Researcher: This site on a transposase IS200-like domain-containing protein sets greasy strands beside loops carrying both charges. How does a nanobody satisfy such mixed chemistry?

The target is: MLACLILGVKCLKSHYHCVYKLTYHLVLVTKYRRECFTDDMLNRLEEIVRKSCEDWEIELLEFNGEADHVHLLLDMHPNIMPSKFINNLKTVTSRLLRKEYADHLQKFYWKPVLWTRAYCLLTTGGATIETIRQYIQNQDRPS

The starting nanobody, numbered sequentially, is: EVQLVESGGGVVQPGGSLRLSCVASRINYILGMVAWYRQTPGNQRDWLATILLNGDTEYADSVKGRFTVSRDNAKNTVYLQMNSLRPEDTALYYCRDYVLNYWGQGTLVTVSS

The two are predicted to dock like this:
Amino acid sequence: MLACLILGVKCLKSHYHCVYKLTYHLVLVTKYRRECFTDDMLNRLEEIVRKSCEDWEIELLEFNGEADHVHLLLDMHPNIMPSKFINNLKTVTSRLLRKEYADHLQKFYWKPVLWTRAYCLLTTGGATIETIRQYIQNQDRPS
Amino acid sequence: EVQLVESGGGVVQPGGSLRLSCVASRINYILGMVAWYRQTPGNQRDWLATILLNGDTEYADSVKGRFTVSRDNAKNTVYLQMNSLRPEDTALYYCRDYVLNYWGQGTLVTVSS
């Protein structure tokens, strides 16, 4: 299913080369909008996300969430296909959280799901990045 | 600062229809992922439907077939068309923007004879 995708390009210049990254605001939402995340689950999810970003050479600038969704601020090289990264991220996070929090998640899901198929991915401009960082930092974390 | 404003609530007889609207207070704020929720007294908010910027939709089973979410990007407005209304649809209806997690103040829908 097609997700909401808006792309932009920003060139970050270095001393010797033009280095450019694209900054994205990614929103992932739980299947059926179930309020299933605890604070501990969000902390663990951040660890998994950070590891996945490292493996893909993507910079995770911010991570936070609430009981039914997460926000990521990501810098990735334009050669990375965001849909491939996001699909892999959803698969890895779903498998690990469903294994590690099985008793809790069984109260919300009878099938092996966690995320809805759709996600929102928006590019950010330089001037708005700090505004989005502060918004993400100020999420109402679950208990 | 962005606020969401719902409108279109009111009193309607069973079997009737209402159309709710949700607008952002700033014309240039893009509503990337908008959901409708409802809440009855003493209960948690229930998710009803979601619409993405590209028009893709998803519905809760409880309202599928009766409710339709749509958007008019020229007016920066998201709609919830509610048909075949039942007394159990009586609730305070909210729109929510997931991109920056804004909520509206709610609009009351009452379905009664």

Modeller: Every structure and effect on binding here is a computed judgement, not a measurement.

Researcher: What happens when the binder carries threonine 50 to aspartate?

Modeller: Predicted binding improves, making this the current lead. In CDR2, threonine's hydrogen bond to target Arg33 becomes a salt bridge. Pairing opposite charges apparently outweighs losses elsewhere, including hydrogen bonds to target Asp68.

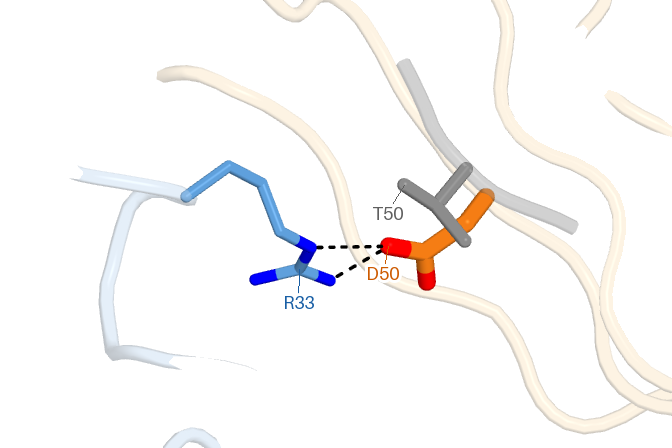
Threonine 50 to aspartate beside target Arg33, with the old side chain gray, the new orange and the target blue. In every panel, a dashed line is a polar contact in that particular model; the text goes by what most predictions agree on, which may be fewer bonds.

Researcher: Are glycine 32 to serine, tyrosine 98 to isoleucine and valine 99 to isoleucine favourable together?

Modeller: No, they are predicted to be unfavourable. In CDR3, position 98 trades target Val29 and His69 for Arg33, which loses its salt bridge to binder Glu58 and lies near the like-charged binder Arg96. No single substitution can be blamed.

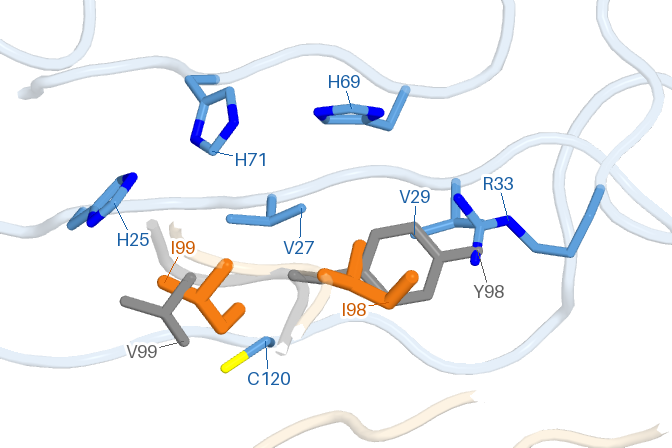
Valine 99 and tyrosine 98 to isoleucine, near target Val27, Val29 and Arg33.

Researcher: Would tyrosine 98 to phenylalanine strengthen the grip?

Modeller: No, modelled binding stays roughly level, so the lead stands. The ring still meets target Val29 and His69 and adds Arg33, suggesting the hydroxyl is dispensable.

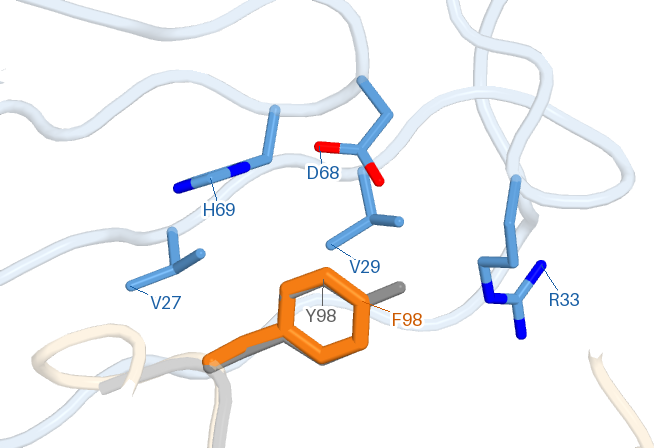
Tyrosine 98 to phenylalanine, near target Val29, Arg33 and His69.

Researcher: Does combining aspartate 50 to glutamate, leucine 53 to valine and leucine 100 to tryptophan hurt?

Modeller: Yes, predicted binding suffers badly. The lead's Asp50 pairs with target Arg33 and its Leu100 rests against target Tyr135. Larger replacements might not fit, but the variant cannot be placed reliably, leaving the cause open.

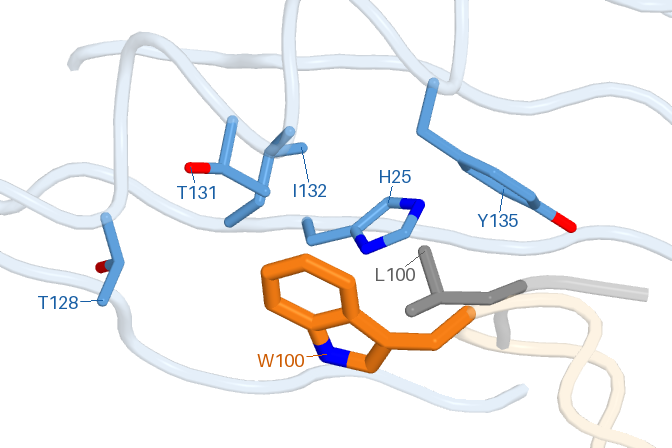
Leucine 100 to tryptophan, near target Ile132 and Tyr135.

Researcher: Would valine 99 to glycine outcompete the current lead?

Modeller: No, it is expected to lose. This CDR3 position gains a backbone hydrogen bond to target His25 but gives up packing against target Leu122. Lost hydrophobic contact and extra flexibility are plausible costs.

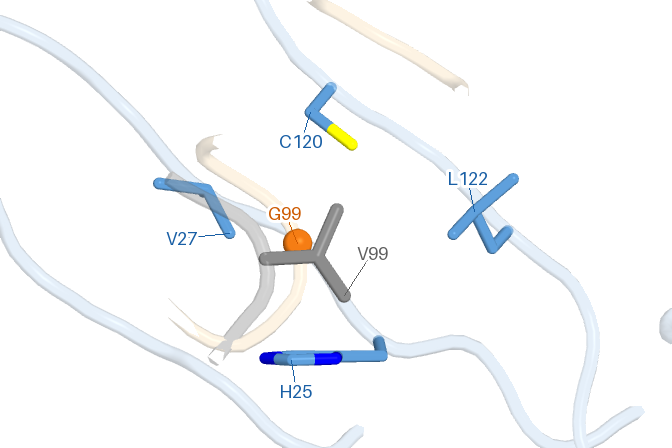
Valine 99 to glycine, near target His25 and Leu122.

Researcher: What happens with aspartate 50 to threonine plus tyrosine 98 to phenylalanine?

Modeller: Computed binding deteriorates. The salt bridge to target Arg33 reverts to a hydrogen bond. Since the phenylalanine alone is neutral, the missing charge is probably responsible.

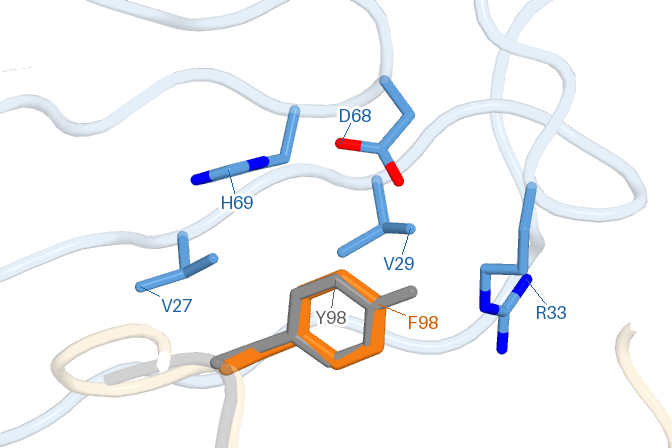
Tyrosine 98 to phenylalanine, beside target Val29, Arg33 and His69.

Researcher: Is leucine 100 to phenylalanine favourable?

Modeller: It is predicted to be neutral, and is not kept. Either CDR3 residue lies against Tyr135 on a target helix and hydrogen-bonds to it through the backbone.

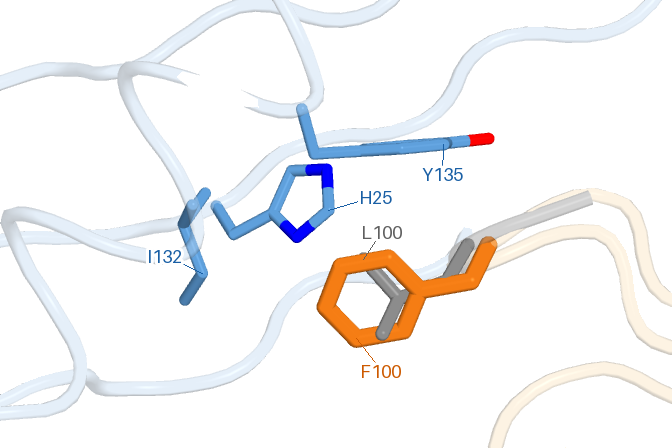
Leucine 100 to phenylalanine, near target Ile132 and Tyr135.

Researcher: Would aspartate 50 to glutamate, arginine 96 to valine and valine 99 to threonine tighten the grip?

Modeller: No, the predicted grip weakens greatly, and no dependable pose emerges. Valine cannot reproduce arginine's salt bridge to target Asp68, and threonine brings polarity where valine meets target Leu122. Both rounds containing binder Glu50 fare badly, though neither isolates it.

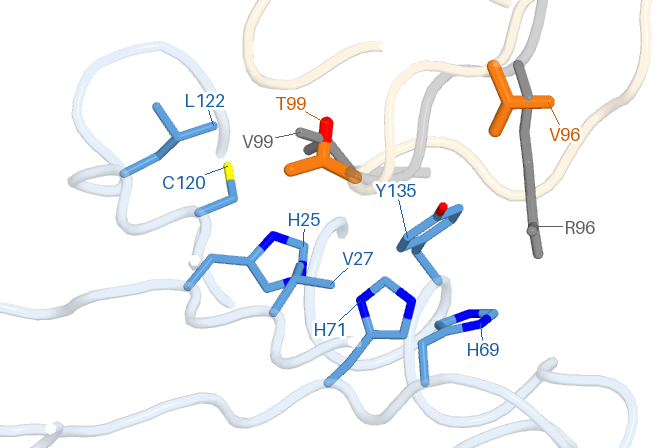
Valine 99 to threonine and arginine 96 to valine, near target Val27, His69 and Leu122.

Researcher: Do asparagine 28 to glycine, glycine 32 to tyrosine and leucine 100 to phenylalanine hurt?

Modeller: No, they help predicted binding, and all join the lead. In CDR1, Gly32 only grazes target Cys120, whereas tyrosine packs against target Leu122; position 28 makes no lasting contact either way. Binder Phe100 adds target Ile132, while binder Tyr98 leaves target His69. Covering more hydrophobic surface may explain the gain, but credit belongs to the combination.

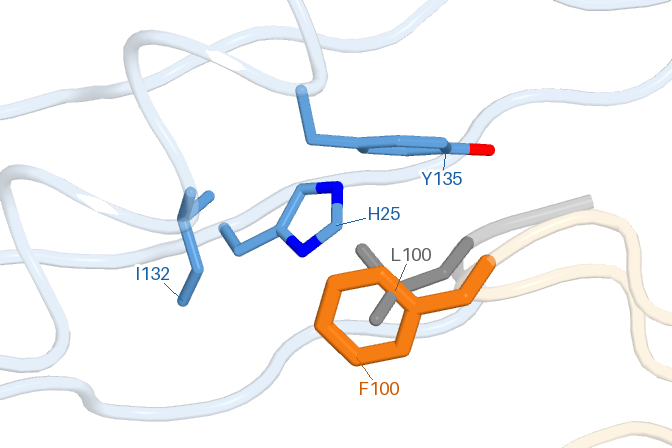
Leucine 100 to phenylalanine, beside target His25, Ile132 and Tyr135.

Researcher: Would leucine 52 to phenylalanine, arginine 96 to histidine and asparagine 101 to serine beat the current lead?

Modeller: No, that variant is expected to lose. Position 52 still touches target Ala118 and Ser101 gains a backbone hydrogen bond to target Tyr135. However, the salt bridges from binder positions 96 and 58 to target Asp68 and Arg33 disappear, which is the likely cost.

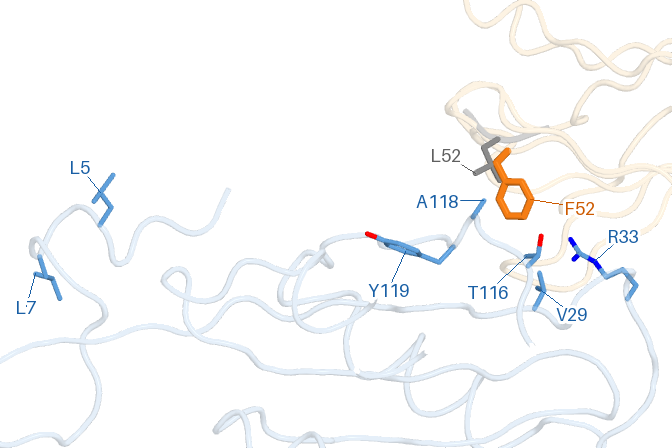
Leucine 52 to phenylalanine, near target Thr116 and Ala118.

Researcher: What happens with tyrosine 32 to alanine and aspartate 50 to threonine?

Modeller: Modelled binding deteriorates sharply. Alanine only brushes target Leu122, and threonine offers target Arg33 a hydrogen bond without a countercharge. The two losses probably compound.

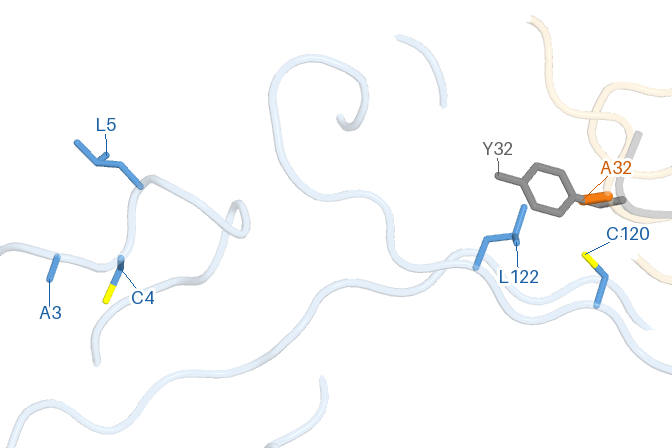
Tyrosine 32 to alanine, near target Cys120 and Leu122.

Researcher: Is tyrosine 32 to isoleucine with methionine 33 to tyrosine favourable?

Modeller: The prediction is neutral, so the lead stays. These CDR1 positions still cover target Leu122 and Val29 respectively, suggesting that several bulky shapes can serve.

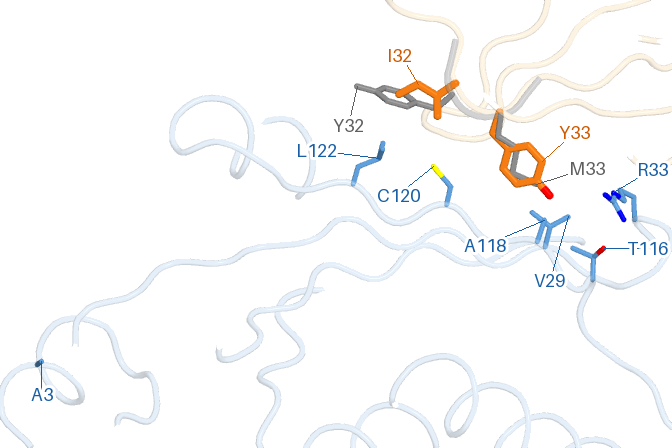
Methionine 33 to tyrosine and tyrosine 32 to isoleucine, near target Val29 and Leu122.

Researcher: Would arginine 96 to tyrosine strengthen the hold?

Modeller: No, the computed hold is far weaker. This CDR3 position loses its salt bridge to target Asp68 and merely skims target His69. As a lone substitution, it argues strongly for positive charge here.

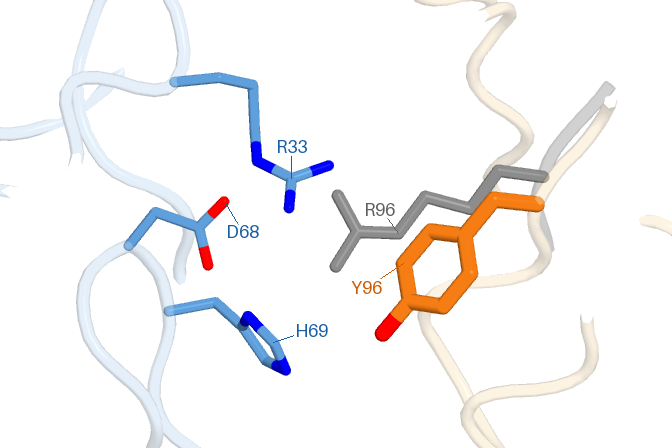
Arginine 96 to tyrosine, near target Asp68 and His69.

Researcher: Before I order tyrosine 32 to leucine with tyrosine 98 to valine, does the pair hurt?

Modeller: Yes, predicted binding suffers. Leucine still reaches target Leu122, but valine scarcely meets target Val29. The binder shifts, its Met33 leaving Val29 and its Glu58 losing the bridge to target Arg33. The ring at 98 may help seat it, though that substitution is not isolated.

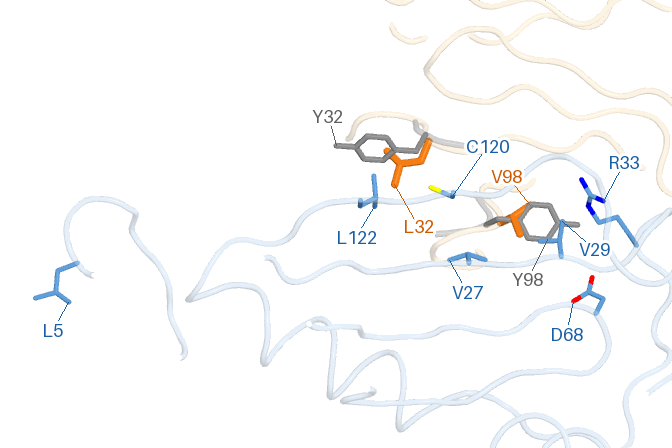
Tyrosine 98 to valine and tyrosine 32 to leucine, near target Val29 and Leu122.

Researcher: Would valine 34 to proline with tyrosine 98 to phenylalanine outcompete the current lead?

Modeller: Yes, it is predicted to, and both are kept. Phe98 retains target Val29 and adds Arg33 and His69, while binder Val99 moves from target Leu122 to Val27 and Cys120. Position 34 has no stable contact before or after. Proline might stiffen CDR1, but its share is unresolved, since phenylalanine's neutral result comes from an earlier lead.

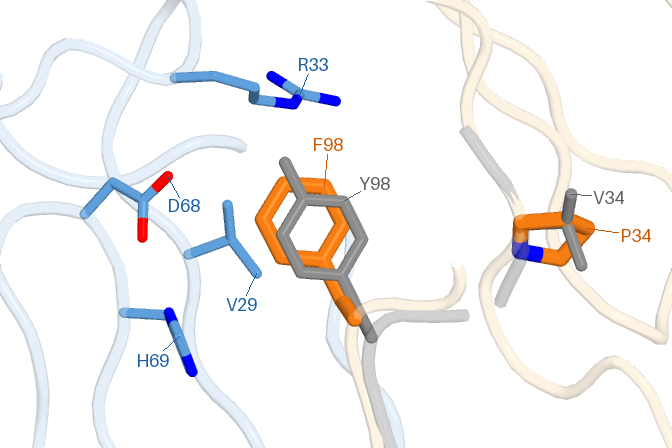
Tyrosine 98 to phenylalanine and valine 34 to proline, with target Val29, Arg33 and His69.

Researcher: Which design is best overall?

Modeller: That one, with a confidently modelled interface and far better predicted binding than the start. It carries Gly28, Tyr32, Pro34, Asp50, Phe98 and Phe100: EVQLVESGGGVVQPGGSLRLSCVASRIGYILYMPAWYRQTPGNQRDWLADILLNGDTEYADSVKGRFTVSRDNAKNTVYLQMNSLRPEDTALYYCRDFVFNYWGQGTLVTVSS

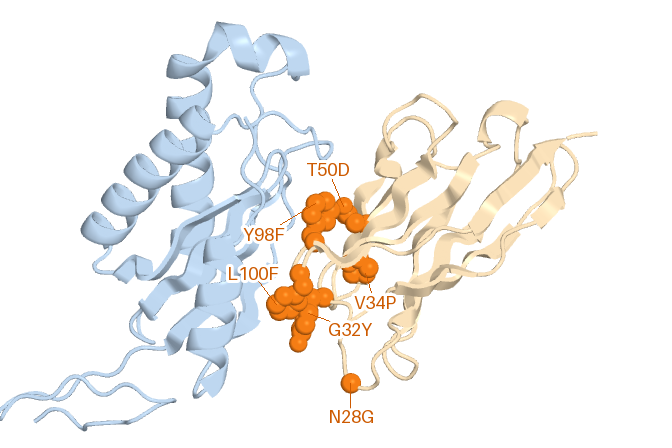
The final complex, with target pale blue, binder pale orange and substituted side chains as orange spheres.

Researcher: So what does this target want?

Modeller: The predictions favour matched charges at the target's loops: binder Asp50 and Glu58 against Arg33, with Glu58 also reaching Lys31, and binder Arg96 against Asp68.

Over the target's strands, they favour bulky, largely hydrophobic side chains at binder positions 32 and 33, an aromatic ring at 98 and valine at 99, together covering target Val27, Val29, Cys120 and Leu122. Leucine or phenylalanine at 100 suits target Tyr135.

They disfavour removing the charge at 50 or 96, or the side chain at 99. On evidence from combinations only, they also discourage glutamate at 50, tryptophan at 100, a small residue at 32 and losing the ring at 98.